The target was the putative 8-oxo-dGTP diphosphatase YtkD from Jeotgalicoccus.

Target sequence: MKTFTDFEGRRVTLENSYVENTKHVLIIPKFNGQFLLTKHKERGVEFPGGKVDEGESLVEGAQRELYEETGGLVGNLHFVGTYTVHDDEETFSKAAFCCNIERLDELKHYYETHGPMLVDDIDDIADDDKSLLLKDDCIVYLYNEVRENGCQ

Starting nanobody, numbered sequentially: EVQLVESGGGLVEAGGSLRLSCVASGLTSSINALAWFRQVPGQEREFVSHISLSSGSTYYADSVKGRFTISRDNAKNAMYLQMNELKPDDTAVYYCAALPVPLRRSAGIQAVDFWGQGTQVTVSS

This is the structural model for those sequences.
Amino acid sequence: MKTFTDFEGRRVTLENSYVENTKHVLIIPKFNGQFLLTKHKERGVEFPGGKVDEGESLVEGAQRELYEETGGLVGNLHFVGTYTVHDDEETFSKAAFCCNIERLDELKHYYETHGPMLVDDIDDIADDDKSLLLKDDCIVYLYNEVRENGCQ
Amino acid sequence: EVQLVESGGGLVEAGGSLRLSCVASGLTSSINALAWFRQVPGQEREFVSHISLSSGSTYYADSVKGRFTISRDNAKNAMYLQMNELKPDDTAVYYCAALPVPLRRSAGIQAVDFWGQGTQVTVSS
């Protein structure tokens, strides 16, 4: 188990197993050797993710959120860990996955985002364009693990 | 080879009911959802409902929620759409579709890998 501190000073823990009652997903997708991000209309550039719907599995939710926000389609997601944000008001967990995208469609609407962004490295993204989530130490740690070890 | 065959369409009076069937054969492991779409001539196909092949979860477009019910019979490789309280606006060709992921919005038409031939539903006033 690894521990981090987020930008608000909250304690974040990362573990290599699923955590009960996890309702959120995060996806670190690759396409043709690049990392696929989304341009959230309010938060900035970040990895795709969101809350799973009632009755939806974590994998199904990840596939859906990835497609809706970027147009990326994938059949196989690889679990990379669960991170938990410990907040006095609400503790919540996100299941993180990586994947190699099989197909990237251009959609008519990306809803809460301006659509996909492909980068060789997240350091190529201007700091002013990055969301706070993309600067989060735990998320950057997960990104670096995928970048260095691949998504298998 | 994936084949999707719809049946059960027809003419019905407003307020009536119909049950559509889709027999799906040859589904590959890359297909994880079955869905119903509908099309009025001159318009794009519109998402109606889907069912996940892995979890059994269901989802409905707002225009049909509460009136339509999607279900599946694994033993028969069949998907059904029970349509109740039909309105003239429900008049369309209904298509069975096979998708790699269980999408929950109409934006998913591009993700459809296989389409059926369609079955006509006509709701008279």
């Amino acid at each position: 188990m690894k521990t981090f501190t987020d930008f608000e000073g909250r304690r974040v823990t990362l573990e290599n197993s699923y955590v009960e009652n996890t309702k959120h997903v995060l996806i670190i997708p690759k396409f043709n050797g690049q990392f696929l991000l989304t341009k959230h209309k309010e938060r900035g550039v970040e990895f795709p993710g969101g809350k799973v719907d009632e009755g939806e599995s974590l994998v199904e939710g990840a596939q859906r959120e990835l497609y809706e926000e970027t147009g990326g389609l994938v059949g196989n997601l690889h679990f990379v860990g669960t991170y938990t944000v410990h907040d006095d008001e609400e503790t919540f967990s996100k299941a993180a996955f990586c994947c190699n995208i099989e197909r990237l469609d251009e959609l008519k609407h990306y809803y809460e985002t301006h659509g996909p962004m492909l980068v060789d490295d997240i350091d190529d993204i201007a700091d002013d364009d990055k969301s706070l989530l993309l600067k989060d130490d735990c998320i950057v740690y997960l990104y670096n693990e995928v970048r260095e070890n691949g998504c298998q | 080879e994936v084949q999707l065959v719809e049946s059960g369409g027809g003419l019905v009076e407003a307020g009536g009911s119909l049950r559509l069937s889709c027999v799906a054969s040859g589904l590959t492991s890359s297909i994880n959802a079955l869905a119903w779409f509908r099309q009025v001539p001159g318009q794009e196909r519109e998402f109606v409902s889907h069912i996940s092949l892995s979890s059994g979860s269901t989802y409905y477009a707002d225009s049909v929620k509460g009136r339509f019910t999607i279900s599946r019979d694994n033993a028969k490789n069949a998907m059904y759409l029970q349509m109740n309280e039909l309105k003239p606006d429900d008049t369309a060709v209904y298509y069975c579709a096979a998708l790699p992921v269980p999408l929950r919005r109409s934006a998913g038409i591009q993700a459809v890998d296989f389409w059926g031939q369609g079955t006509q539903v006509t709701v008279s006033s």

All structures and effects described here came from calculation, not from experiment.

The first design changed two binder CDR3 residues: Val101, which packed against target Gln63 and Leu73, to Trp, and Asp113, salt-bridged to target Arg103, to Glu. Predicted affinity was lower, and no reliable pose emerged. The indole may have been too bulky, but the two effects could not be separated.

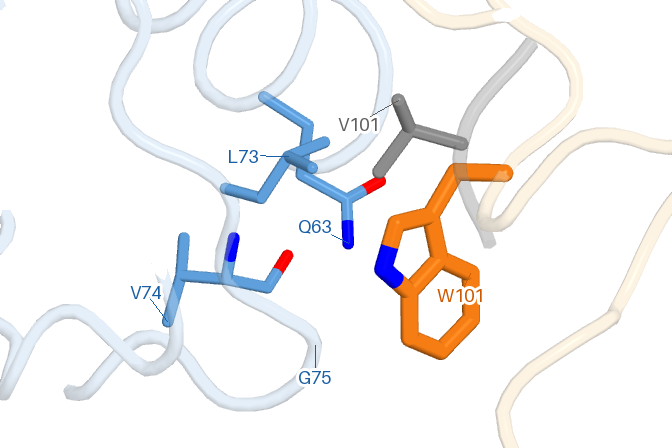
Val101 to Trp near target Gln63 and Leu73, with the old side chain gray, the new one orange and target residues blue. Dashes in these pictures mark polar contacts in a single prediction; some don't hold up in repeat predictions, and the text doesn't count them.

Returning to the starting nanobody, the next design changed Val101 to Ile, again at the contact with target Gln63 and Leu73. Predicted binding was greatly improved, making this the running best. Isoleucine kept both contacts, its extra carbon probably filling the site better while preserving the β-branch. Binder Ala107 also gained a backbone hydrogen bond to target Tyr111.

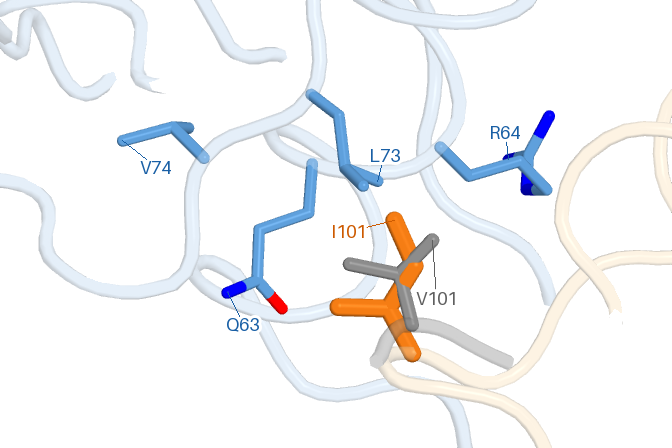
Val101 to Ile, with target Gln63, Arg64, Leu73 and Val74.

Binder Asp113, by now only grazing target Arg103, was changed to Leu. The design ranked higher and became the running best. Leucine made equally little contact, so the interface offered no clear explanation, though the acid was apparently dispensable.

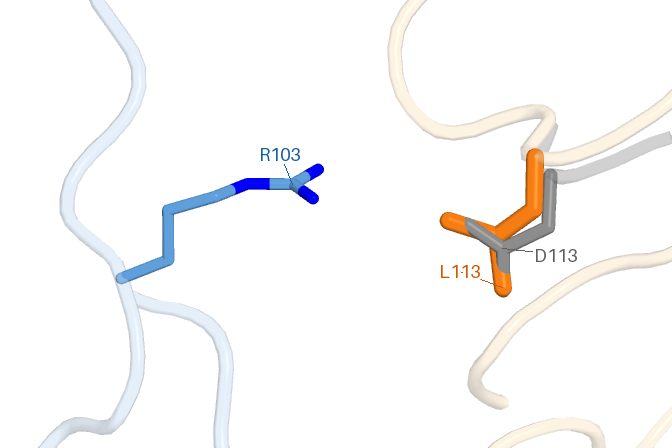
Asp113 to Leu beside target Arg103.

Pro102 to Val replaced a CDR3 ring that rested against target Glu60. The calculation strongly disfavored it and could not place the binder with confidence. Proline restricts the backbone, and that restraint may have held the loop in shape.

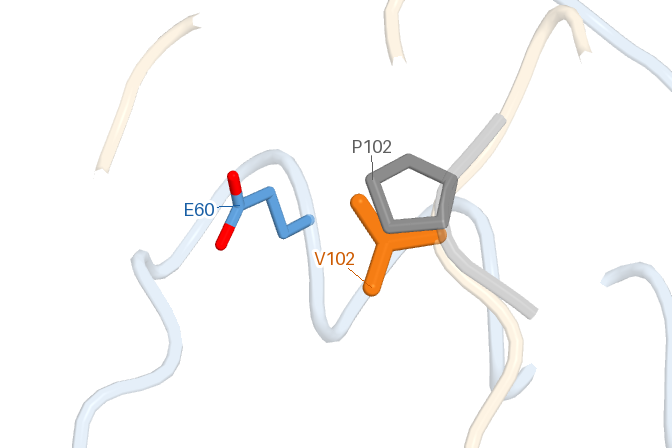
Pro102 to Val beside target Glu60.

Ser55 to Gly in CDR2 was paired with Ser106 to Asp in CDR3; the serines had hydrogen-bonded to target Glu60 and Tyr111, respectively. Predicted binding was essentially unchanged, and neither was kept. Gly55 only brushed Glu60, as Asp106 did target His109 and Tyr111, suggesting that neither hydrogen bond was essential.

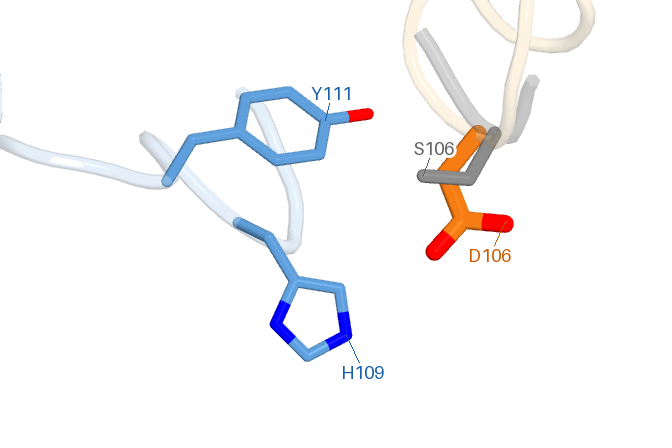
Ser106 to Asp, with target His109 and Tyr111.

Binder Pro100, which lay against target Leu73, was changed to Phe. Predicted affinity was much lower. The ring reached beyond Leu73 to target Val74, Gly75 and Glu102, but binder Leu103, Ser106 and Gln110 lost contacts with target Arg64, Tyr111 and Leu107, respectively. Accommodating it probably displaced the rest of CDR3.

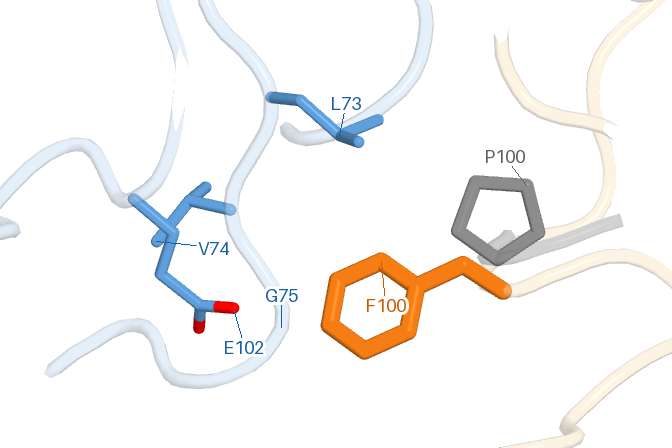
Pro100 to Phe, with target Leu73, Val74, Gly75 and Glu102.

Ser55 to His put an imidazole in place of the binder hydroxyl bonded to target Glu60. The design ranked about level with the running best and was not retained. Histidine lay against target Ser57 and Glu60, perhaps compensating for the lost hydrogen bond.

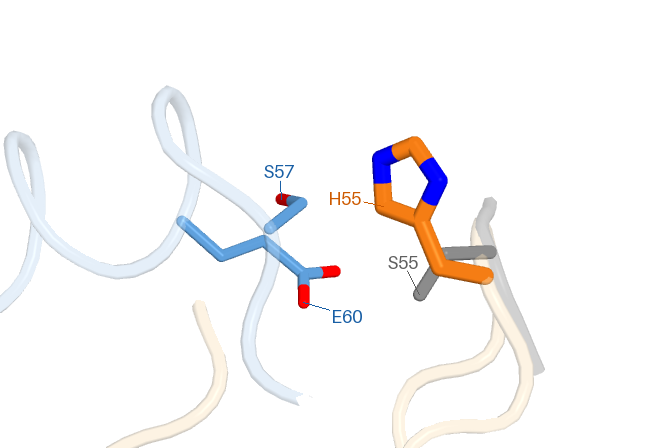
Ser55 to His, with target Ser57 and Glu60.

Pro100 to Tyr revisited the binder's contact with target Leu73. This design ranked far lower and had no dependable pose. As with phenylalanine, aromatic bulk or the loss of proline's rigidity was the likely cause.

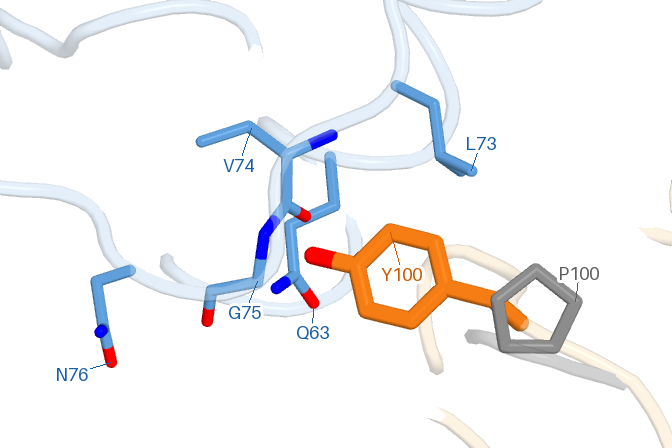
Pro100 to Tyr, overlaid on the earlier pose, near target Gln63, Leu73 and Val74.

Ser106 to Ile came with Ala111 to Ser, altering the binder's hydrogen bond to target Tyr111 and its packing on target Tyr67. Predicted binding was sharply reduced, and the docking was uncertain. Either a branched hydrocarbon at a polar site or a hydroxyl against the Tyr67 ring could have been responsible.

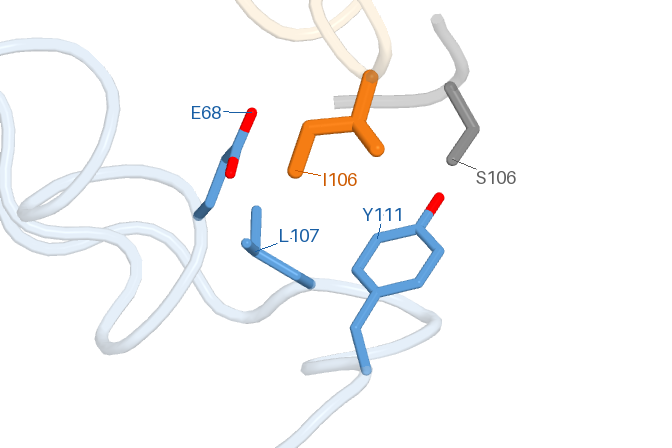
Ser106 to Ile, with target Glu68, Leu107 and Tyr111.

The next design changed binder Leu103, nestled against target Arg64 and Tyr67, to Met, and Leu113, at the fringe of target Arg103, to Arg. It was heavily disfavored by the calculation. Methionine kept only the Tyr67 contact, while Arg113 brought positive charge near Arg103. Poorer packing, repulsion or both may have contributed.

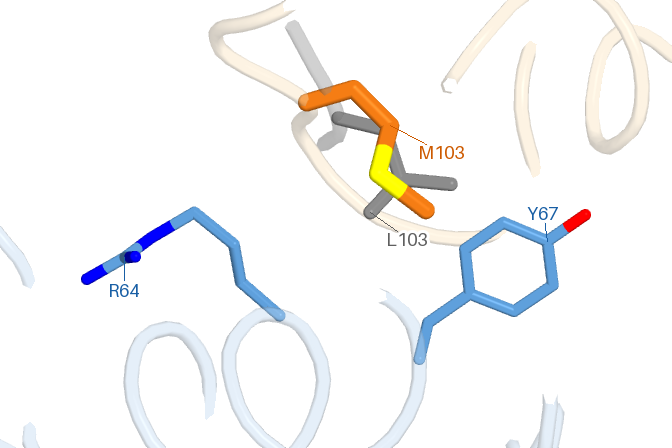
Leu103 to Met, with target Arg64 and Tyr67.

In CDR2, Ser52 to Lys replaced another hydrogen-bond donor to target Glu60. Predicted affinity was far lower. Despite its complementary charge, lysine lay against Glu60 without forming a salt bridge, and binder Ser55 and Ser57 lost their bonds to that glutamate. The long side chain seemed to disrupt the whole hydroxyl cluster.

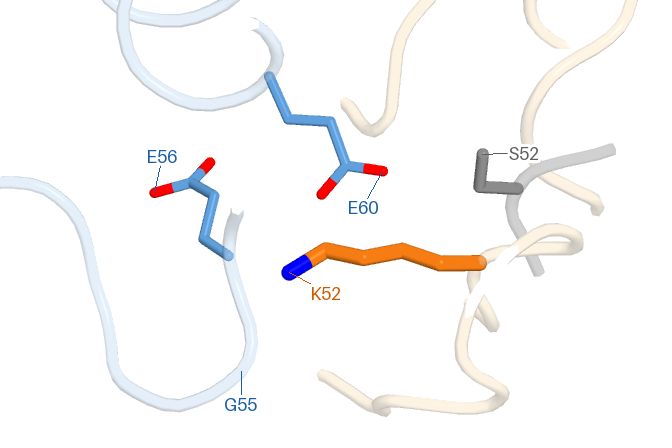
Ser52 to Lys, with target Gly55, Glu56 and Glu60.

Ser55 to Thr, at a hydrogen bond to target Glu60, was combined with Gly108 to Ala, at a CDR3 position without persistent target contact. The calculation favored the pair, and both entered the running best. Threonine kept the bond and added packing against Glu60. Ala108 still made no lasting contact but might have stiffened the loop, so the gain could not be assigned to either.

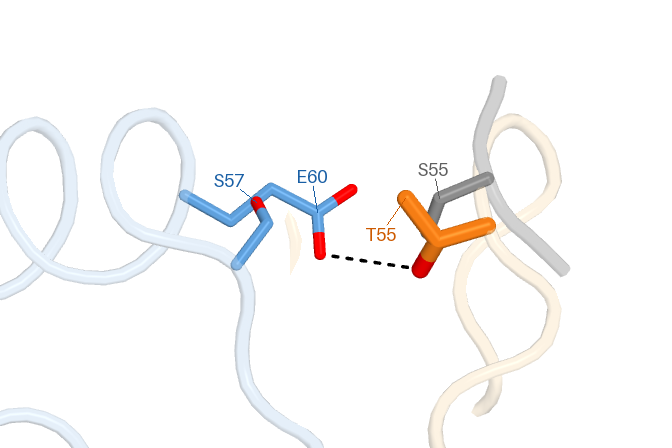
Ser55 to Thr, with target Ser57 and Glu60.

Pro102 to Asn placed an amide where the binder's ring had met target Glu60. The design ranked much lower. Asparagine hydrogen-bonded to target Glu56, but binder Arg104 lost its salt bridge to that residue and binder Leu103 left target Arg64. Together with the valine result, this suggested that the loop relied on proline's geometry.

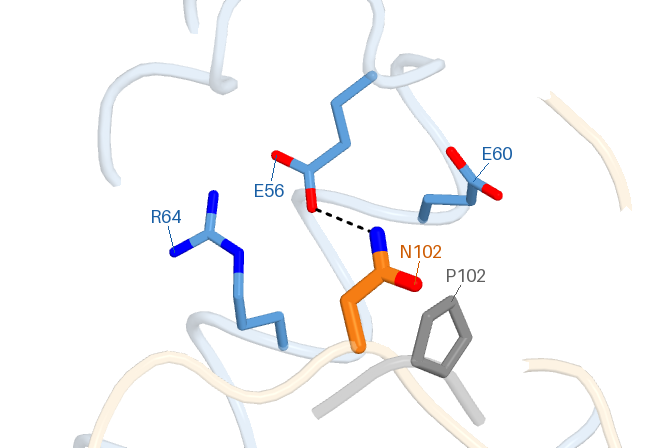
Pro102 to Asn, with target Glu56, Glu60 and Arg64.

Pro100 to Trp, at the contact with target Leu73, was joined by Ala107 to Ile, where alanine had touched target Tyr67 and Tyr111 and bonded to the latter through its backbone. Predicted binding was greatly reduced. Trp100 contacted target Leu73 and Glu102, while Ile107 lost Tyr111 and sat against target Tyr67 and Glu68. Framework Glu44 also lost its salt bridge to target Lys108. Both replacements may have been too large, although the earlier aromatics at position 100 had been costly on their own.

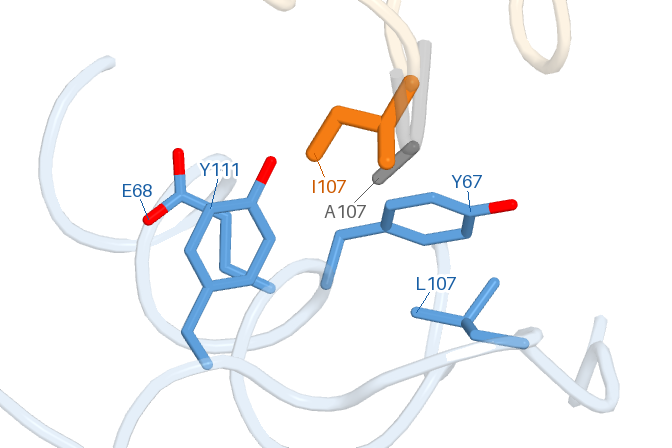
Ala107 to Ile, with target Tyr67, Glu68, Leu107 and Tyr111.

Tyr59 in CDR2, which scarcely reached target Asp53, was changed to Lys. Predicted affinity fell steeply. Lysine packed against Asp53 and hydrogen-bonded to the backbone of target Glu54, while binder Arg104 switched its salt bridge from target Glu56 to Glu68. The added charge may have unsettled that arginine.

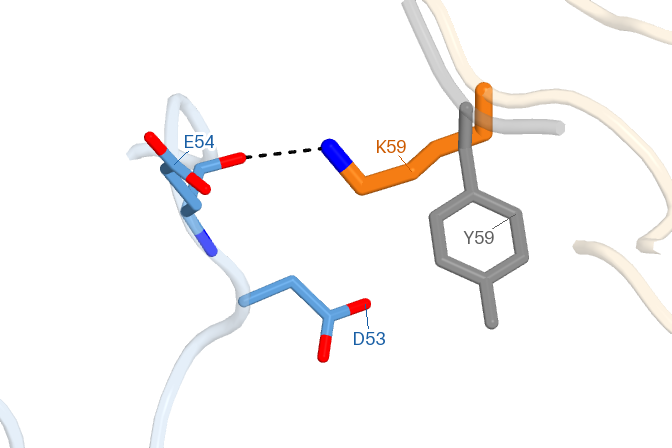
Tyr59 to Lys, with target Asp53 and Glu54.

Ser57 to Ala removed a binder hydroxyl bonded to target Glu60. Predicted binding was about the same, and the running best stood. Alanine only skimmed target Gly55, and binder Thr55 lost its packing on Glu60. The remaining hydroxyls presumably served the carboxylate well enough.

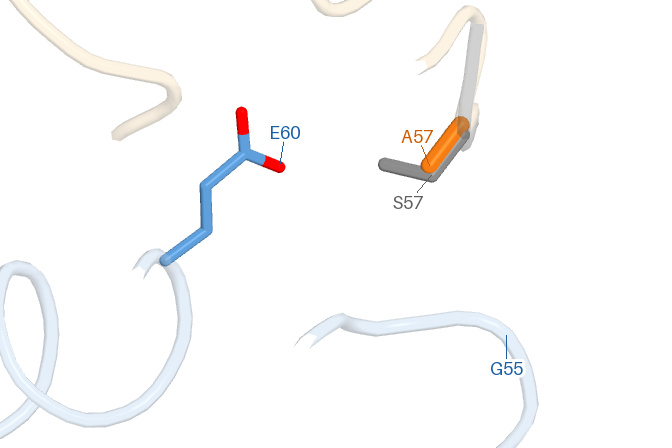
Ser57 to Ala, with target Gly55 and Glu60.

Ser106 to Asp was then tested alone, replacing a binder serine whose backbone and side chain both bonded to target Tyr111. The ranking hardly moved, and serine was retained. Aspartate hydrogen-bonded to target His109 and Tyr111, while binder Ala111 lost contact with target Tyr67, apparently an even trade.

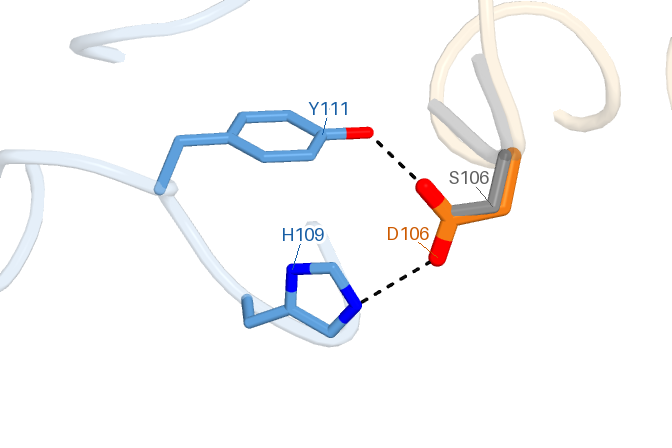
Ser106 to Asp, with target His109 and Tyr111.

Binder Gln110, which bonded to the backbone of target Glu106 and leaned on target Leu107, was changed to Arg. Predicted affinity was effectively unchanged, and the substitution was not adopted. Arginine still touched Leu107 and formed a salt bridge with target Asp105, but the lost hydrogen bond and the nearby positive charge of target Arg103 probably offset this.

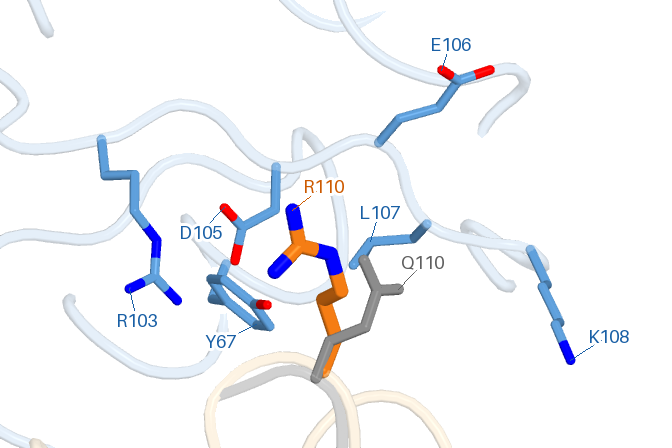
Gln110 to Arg, with target Arg103, Asp105, Glu106 and Leu107.

The best design overall carried Ser55 to Thr, Val101 to Ile, Gly108 to Ala and Asp113 to Leu. It ranked far higher than the starting nanobody, with a confidently modelled interface.

Final sequence: EVQLVESGGGLVEAGGSLRLSCVASGLTSSINALAWFRQVPGQEREFVSHISLSTGSTYYADSVKGRFTISRDNAKNAMYLQMNELKPDDTAVYYCAALPIPLRRSAAIQAVLFWGQGTQVTVSS

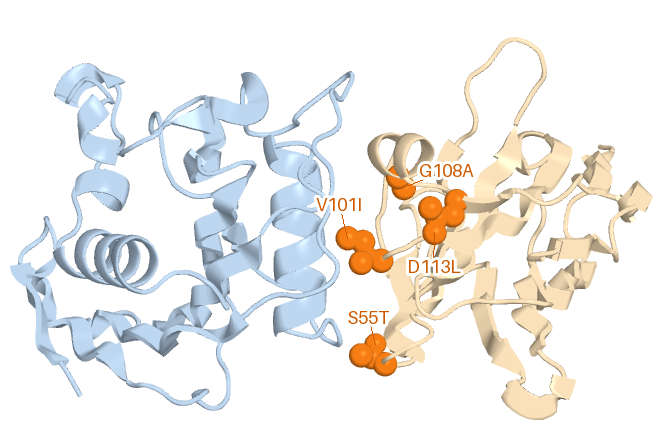
The final complex, with the target pale blue, the binder pale orange and the substituted side chains as orange spheres.

The predictions favored a closely fitted CDR3 along the target helix bearing Glu60, Gln63, Arg64 and Tyr67. Binder Ile101, against target Gln63 and Leu73, gave the largest isolated gain, and the prolines flanking it were preferred to every replacement tried. Binder Leu103, Ala107 and Ala111 supplied compact nonpolar contacts with target Tyr67, though they were varied only alongside other substitutions.

Around this core, the modelled interface paired binder Arg104 with target Asp53 and Glu56, binder Arg105 with target Glu68, and binder Glu44 with target Lys108; these binder residues were never varied. Small hydroxyl side chains at binder positions 52, 55 and 57 suited target Glu60, with some latitude at 55 and 57. Positions 106 and 110 accepted the polar alternatives tried, and leucine was favored over aspartate at 113. The predictions argued against aromatics at 100, loss of proline at 102, and lysine at 52 or 59, even beside acidic target residues. New contacts tended not to pay when they disturbed the existing fit.